Reading mutations in an antibody against a Halolamina pyrophosphohydrolase

The target is pyrimidine (deoxy)nucleoside triphosphate pyrophosphohydrolase from Halolamina.

Target sequence: MSRQFAVTQKAVLFGPERRLLLLENEAGVWELPGGQLHTGEQPVPGLQRAIRETTGLDASVDGPILNSAWEIDEGGAFAAVYRARSPTEQATLAGDHVRAVWLAPDEALERDLNSTQKRAIELAGDS

Starting antibody Fv, numbered sequentially along each chain: VH: EVQLVQSGAEVKKPGASVKVSCKASGYGFNLRPIHWVRQAPGQGLEWIGGISPLEGRIKYRRKFQGRVTMTADTSTSTVYMELSSLRSEDTAVYYCTRPFTDTDFDNNDYWGQGTLVTVSS VL: DVQVTQSPSSLSASVGDRVTITCRSSQSRGSSSSSGLFSWYLHKPGKAPQLLIYGASNRASGVPDRFSGSGSGTDFTLTISSLQPEDFATYYCLQLRRRTLTFGQGTKVEIK

The predicted pose of the binder on its target:
Amino acid sequence: MSRQFAVTQKAVLFGPERRLLLLENEAGVWELPGGQLHTGEQPVPGLQRAIRETTGLDASVDGPILNSAWEIDEGGAFAAVYRARSPTEQATLAGDHVRAVWLAPDEALERDLNSTQKRAIELAGDS
Amino acid sequence: EVQLVQSGAEVKKPGASVKVSCKASGYGFNLRPIHWVRQAPGQGLEWIGGISPLEGRIKYRRKFQGRVTMTADTSTSTVYMELSSLRSEDTAVYYCTRPFTDTDFDNNDYWGQGTLVTVSS
Amino acid sequence: DVQVTQSPSSLSASVGDRVTITCRSSQSRGSSSSSGLFSWYLHKPGKAPQLLIYGASNRASGVPDRFSGSGSGTDFTLTISSLQPEDFATYYCLQLRRRTLTFGQGTKVEIK
Repeated sequence: MSRQFAVTQKAVLFGPERRLLLLENEAGVWELPGGQLHTGEQPVPGLQRAIRETTGLDASVDGPILNSAWEIDEGGAFAAVYRARSPTEQATLAGDHVRAVWLAPDEALERDLNSTQKRAIELAGDS
Repeated sequence: EVQLVQSGAEVKKPGASVKVSCKASGYGFNLRPIHWVRQAPGQGLEWIGGISPLEGRIKYRRKFQGRVTMTADTSTSTVYMELSSLRSEDTAVYYCTRPFTDTDFDNNDYWGQGTLVTVSS
Repeated sequence: DVQVTQSPSSLSASVGDRVTITCRSSQSRGSSSSSGLFSWYLHKPGKAPQLLIYGASNRASGVPDRFSGSGSGTDFTLTISSLQPEDFATYYCLQLRRRTLTFGQGTKVEIK
């Protein structure tokens, strides 16, 4: 049986001080900023919307870094991770996120992130 | 796959302490919060507290503050819940759980098999 | 802080009946970003709680389509469209917020 993929997009989002943003959600889990792509959205506008909705930041998206896919209960999940830039570190959290921290890439890699997000941080840091 | 395996049943006297273990296997664990929930006979499900093993952050329900201690051993992927100054009303089945967290479409939750703790004279 | 009020506390029903259980949270989730930290569980004696609905409205794997969830903000509903013999159990809602689990008081569904 062929199943569909849900699509999520994440950003390694750098501020002006060469630090990247991590968010803690209501469950206490850390993640890169982003969100699900909606039907009818193009990828970059959708990622920018998700970042604005959760952090209040206006991100410039530089380009894709990597993607990954895995199985879930109702089919598959696909994640695309982009490099992005914010002109400020002044985030205003909304929704289920309770804390935002800006970290150097090495510090960010010490947090509880999945392997895809860690790899994206490593790749974004190399450029 | 993730499995949460708890230590066996305990019988305790009032005033004693009990320490229940919850070992996670099949998983690059030590990075996700684990919660403890109990159900006493005839009662509903009751949250006790939670621990983030890697960061060591802990949150207890106010009712248990001062009587509960949660710890983790990341080298063995095991979390512990110790409840002190036991009373008969602490008789319950105690569960560890890694609940649904709504991240990256990881929509599963996991529950240990439960540990019966009986407090009796 | 957060309180979740579940009703009714118990109900009697027959096989084939439609059953509706509600939960109200004292705290709105406030935004569209994640009503997904609201869940419904089925619990039978001697077994661990079983996830039925996650994200307010999504059925967990293996859960029959007679179970449905709805709601947002502060008000959430679990519906069983046609009660089956195996559905006589206690049901709980759960809200996860600020690293805290808050269960409703439970609804015992008994055979009439």

The structures and binding effects described here are plausible, but all are computed and none is measured.

What happens when the starting design takes heavy-chain N108P and light-chain R99K?

Result: The variant is predicted to bind far worse, and the starting design remains the current lead. Heavy-chain N108 only grazes target D73, while light-chain R99 pairs its backbone with that of target E26 and rests on target G28. The variant cannot be placed reliably on the target, so its contacts offer no explanation. Proline may constrain CDR-H3, but either mutation could be responsible.

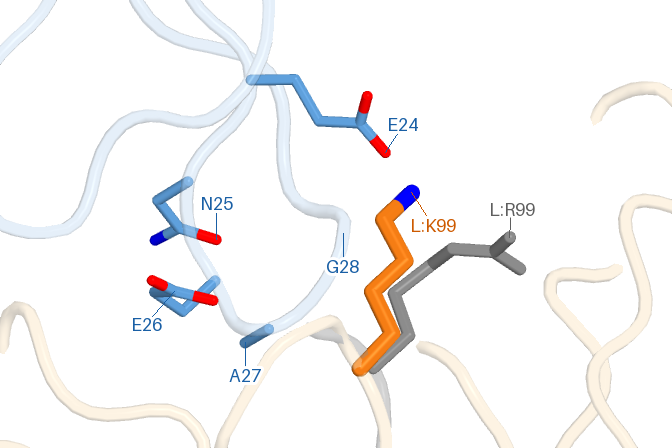
Light-chain R99K, overlaid on the earlier pose beside target E24 to G28, with the old side chain gray, the new one orange and target residues blue. The close-ups each come from a single predicted structure, whose polar contacts are dashed; only those that persist from model to model count as bonds in the text.

How do light-chain S34T and R98F fare together?

Result: They are expected to hurt greatly and are dropped. Light-chain S34 hydrogen-bonds to target D96, and light-chain R98 holds target E26 through its backbone. No dependable pose emerges after the change. Threonine keeps a hydroxyl and phenylalanine keeps the backbone groups, but having the same groups does not guarantee the same geometry.

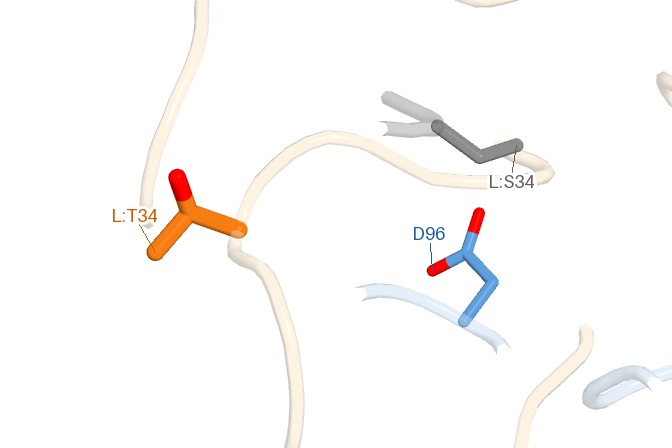
Light-chain S34T near target D96, overlaid on the earlier pose.

What if three charges are removed by heavy-chain R32Y, heavy-chain D102S and light-chain R29F?

Result: The combination is predicted to be neutral, and the current lead stands. Heavy-chain position 32 loses its backbone hydrogen bond to target D112, and light-chain position 29 trades a salt bridge with target D96 for packing against target E26. Meanwhile, heavy-chain S102 removes a negative charge from beside target D96, and heavy-chain L31 gains contact with target L113 and N114. The gains and losses may roughly cancel.

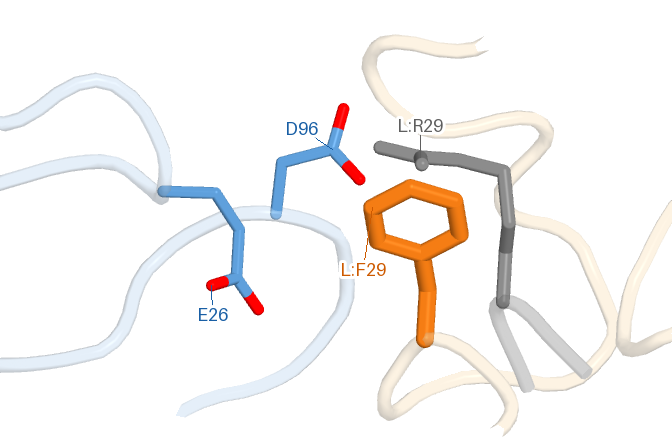
Light-chain R29F with target E26 and D96.

Does heavy-chain P33A with light-chain R98Y help or hurt?

Result: This pair comes out far behind in the prediction and is set aside. In the current lead, heavy-chain P33 lightly brushes target A27 to V29, next to the target E26 held by light-chain R98. The model finds no convincing placement for the variant. Losing proline's rigidity could matter, as could the aromatic ring at light-chain position 98, a feature shared with the R98F variant.

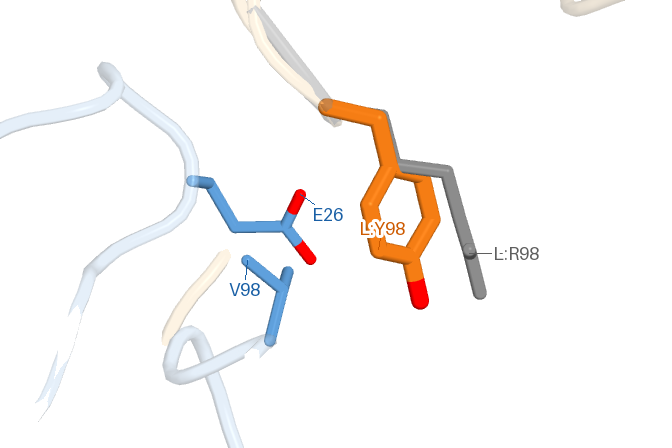
Light-chain R98Y, superimposed on the earlier pose with target E26 and V98.

What do light-chain S35I and S61T do?

Result: They are predicted to be strongly deleterious, so both serines stay. Light-chain S35 has no lasting contact with the target, and light-chain S61 lies against target D73. Both replacements branch close to the backbone and might crowd their loops, but without a trustworthy pose the cause is unclear.

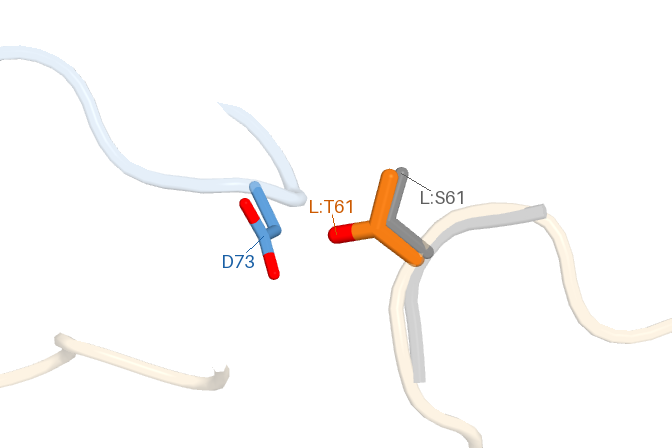
Light-chain S61T beside target D73, superimposed on the earlier pose.

How does the design respond to heavy-chain T103S and light-chain L37Y?

Result: It is predicted to bind better, and this variant becomes the current lead. Light-chain L37 packs only against target E26. Tyrosine keeps that contact, extends it to target N25 and D96, and hydrogen-bonds to target N25. A broad ring with a hydroxyl seems well suited to this polar patch. Heavy-chain S103 has a looser contact with target V29 than threonine does, so the tyrosine looks the likelier contributor, although the variant does not separate the two.

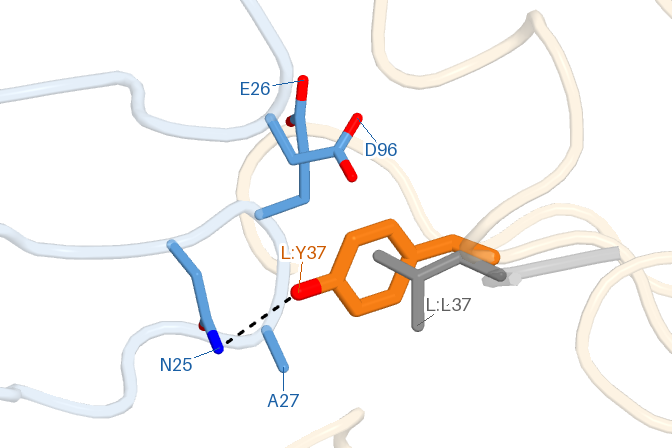
Light-chain L37Y with target N25, E26, A27 and D96.

From this lead, what is the effect of heavy-chain N30R and light-chain Y37V?

Result: The variant is much less likely to bind, by the model, and is not kept. Valine has neither the reach nor the hydroxyl that light-chain Y37 uses against target N25, E26 and D96. That is a plausible cost, but the pose is uncertain. Heavy-chain N30R may also contribute, even though the asparagine makes no steady contact.

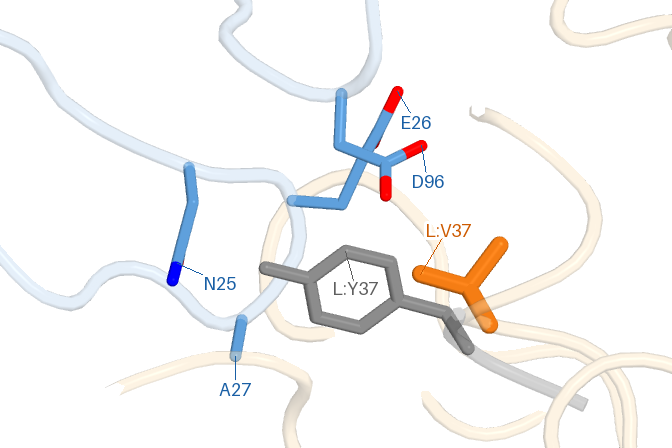
Light-chain Y37V with target N25, E26, A27 and D96.

What about the neighbouring heavy-chain mutations N30I and L31G?

Result: Together they are expected to help, and both enter the current lead. Heavy-chain I30 packs against target D112, where asparagine has no stable contact. Heavy-chain G31 replaces leucine's glancing touch with a backbone hydrogen bond to the same aspartate, and heavy-chain L54 and E55 gain backbone hydrogen bonds to it too. Removing the leucine side chain may let the carboxylate settle between CDR-H1 and CDR-H2, where backbone amides can serve as donors.

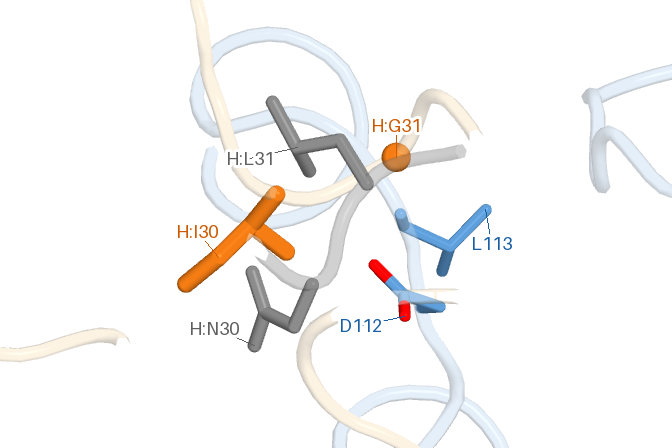
Heavy-chain N30I and L31G with target D112 and L113.

What follows from heavy-chain G31L combined with heavy-chain L54I?

Result: Predicted binding is far worse, and the current lead is unchanged. Both positions lose their backbone hydrogen bonds to target D112 and now only skim it. The packing of heavy-chain I30 and the backbone bond from heavy-chain E55 to that residue also disappear. This fits the idea that the aspartate needs room, though the branched isoleucine may share the blame with the restored leucine.

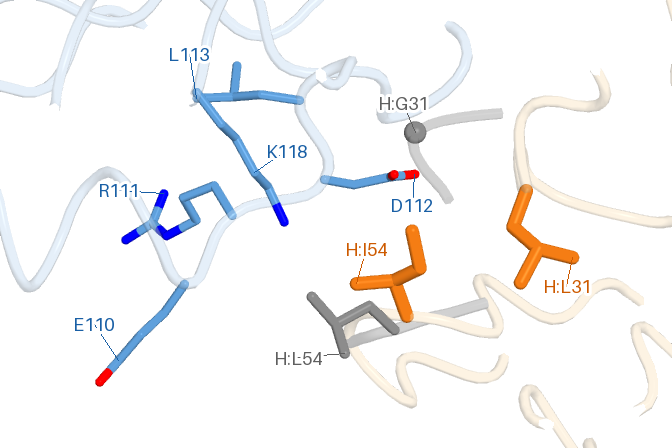
Heavy-chain L54I and G31L with target E110 to L113 and K118.

Where do heavy-chain S103G and light-chain R98K leave the design?

Result: It comes out far behind in the prediction, and neither mutation is retained. In the current lead, heavy-chain S103 hydrogen-bonds to target E31, and glycine has no hydroxyl to offer. Lysine preserves the charge of light-chain R98, but no reliable pose shows whether the backbone still holds target E26. Phenylalanine, tyrosine and lysine here all appear in poorly ranked variants, which suggests a preference for arginine, though each comes with another mutation.

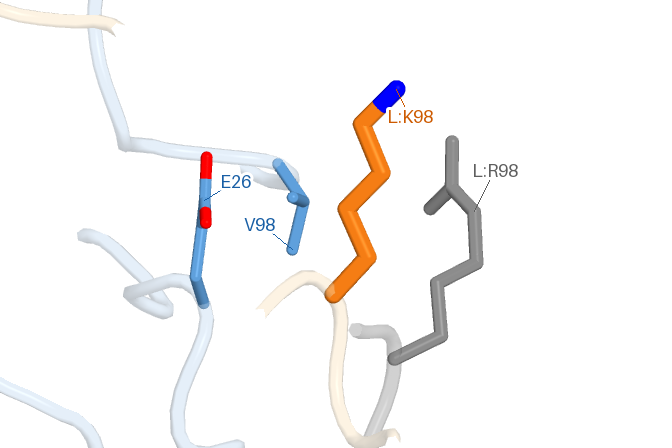
Light-chain R98K with target E26 and V98.

How do heavy-chain D102G, heavy-chain S103T and light-chain R29L work out?

Result: The variant is more likely to bind, by the model, and takes over as the current lead. Heavy-chain G102 removes an acid from near target D96. Heavy-chain T103 keeps the hydrogen bond to target E31 and adds packing against it. Light-chain R29 has no steady contact by this stage, and leucine just reaches target E26. Elsewhere, heavy-chain F105 gains target I72 while heavy-chain T101 loses target A27. Less repulsion and closer packing may both contribute. The neutral variant containing heavy-chain D102S removes the same charge, but also gives up a salt bridge and a hydrogen bond.

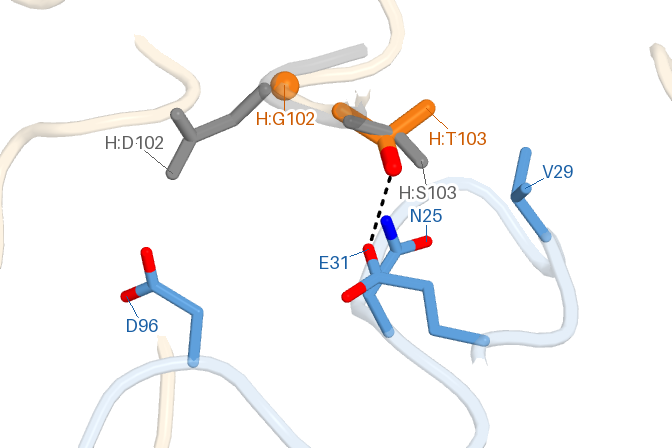
Heavy-chain S103T and D102G with target N25, V29, E31 and D96.

What happens with heavy-chain S52T, heavy-chain R57E and light-chain R99K?

Result: The set is predicted to be strongly deleterious and is discarded. Heavy-chain R57 forms a salt bridge with target E24 while sitting near target R99. Glutamate reverses this, attracting the target arginine but facing the target acid, which heavy-chain E55 now also approaches. Light-chain K99 keeps its backbone bond and bridges to target E24, yet comes close to target R99. Around target D112, heavy-chain position 52 loses its faint contact, I30 its packing and L54 its backbone bond. The new salt bridges apparently cannot offset the repulsions and these losses.

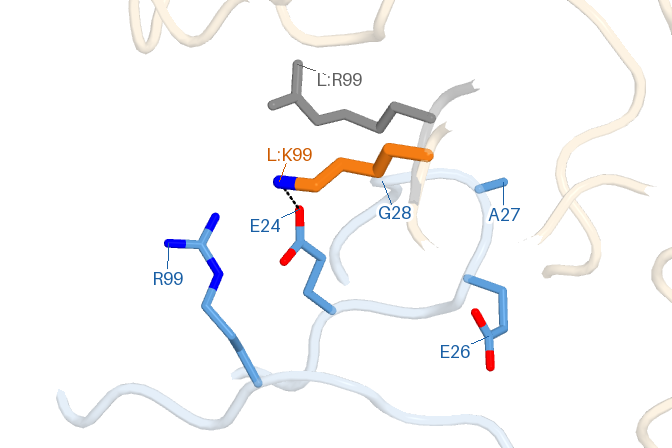
Light-chain R99K with target E24, E26, A27, G28 and R99.

What if asparagines are introduced by heavy-chain T103N and light-chain R99N?

Result: This is expected to hurt substantially, so the current lead holds. Heavy-chain N103 loses both the hydrogen bond and the packing with target E31. Light-chain N99 keeps the backbone pairing with target E26 and lies against target A27 and G28. Heavy-chain E55 gains a salt bridge to target R111, but it and heavy-chain G31 lose hydrogen bonds to target D112, which suggests a shift that spreads beyond the mutated sites.

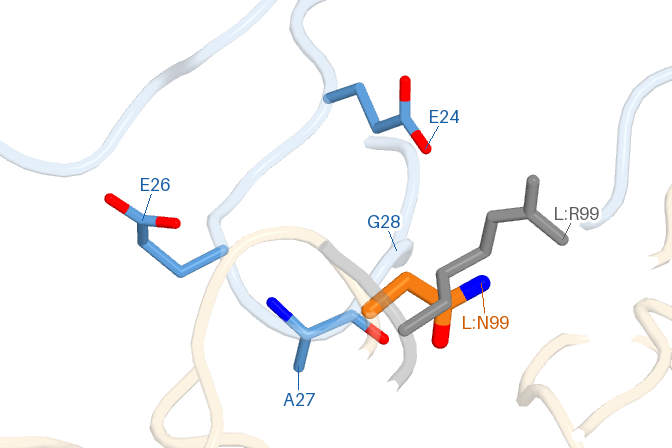
Light-chain R99N with target E24, E26, A27 and G28.

How does the interface take heavy-chain G31W, R32F and T103R?

Result: The variant is predicted to bind far worse and is not adopted. Heavy-chain W31 packs against target L22, W30, L113 and Q117 and makes new hydrogen bonds, but gives up glycine's bond to target D112. Heavy-chain L54 also lets go of that aspartate, and heavy-chain E55 loses its bond to target W30. Heavy-chain F32 still rests on target V29, while heavy-chain R103 touches target E31 without a hydrogen bond. The added packing seems a poor exchange for these polar contacts.

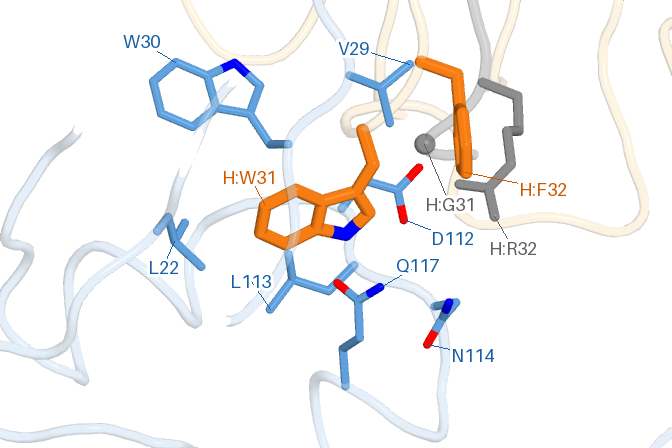
Heavy-chain G31W and R32F with target L22, V29, W30, D112 to N114 and Q117.

The best design overall carries heavy-chain N30I, L31G and D102G with light-chain R29L and L37Y, while heavy-chain position 103 is back at its starting threonine. It is predicted to bind far better than the starting design, and its interface is modelled with confidence.

Final design: VH: EVQLVQSGAEVKKPGASVKVSCKASGYGFIGRPIHWVRQAPGQGLEWIGGISPLEGRIKYRRKFQGRVTMTADTSTSTVYMELSSLRSEDTAVYYCTRPFTGTDFDNNDYWGQGTLVTVSS VL: DVQVTQSPSSLSASVGDRVTITCRSSQSLGSSSSSGYFSWYLHKPGKAPQLLIYGASNRASGVPDRFSGSGSGTDFTLTISSLQPEDFATYYCLQLRRRTLTFGQGTKVEIK

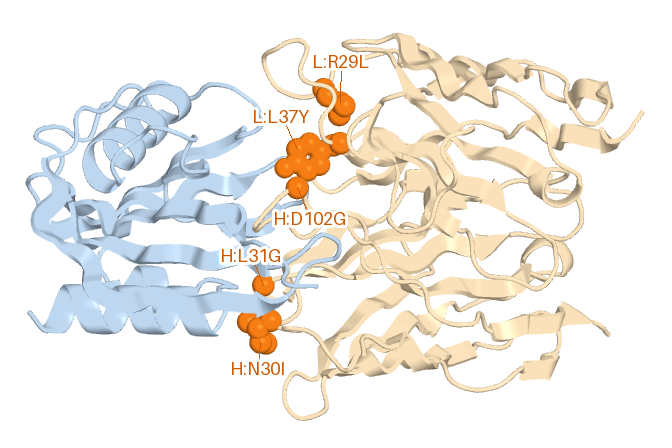
The final complex, with the target pale blue, the binder pale orange and side chains that differ from the start shown as orange spheres.

Against this target, the predictions favor backbone hydrogen bonds to two acidic loop residues. Target D112 is held by heavy-chain G31, L54 and E55, with the hydrophobic heavy-chain I30 alongside, and target E26 by light-chain G30, R98 and R99. They also favor a hydroxyl-bearing ring at light-chain position 37 for target N25 and D96, a small hydroxyl side chain at heavy-chain position 103 for target E31, and a small uncharged residue at heavy-chain position 102. Heavy-chain F105, never varied, supplies broad aromatic packing around target A6 to T8. Heavy-chain R57 pairs with target E24, and light-chain S34 with target D96.

The predictions disfavor bulk at heavy-chain position 31, an acid at heavy-chain position 57, replacing the arginines at light-chain positions 98 and 99, and new contacts gained at the expense of target D112. Every variant combines mutations, so these preferences for single positions remain inferences.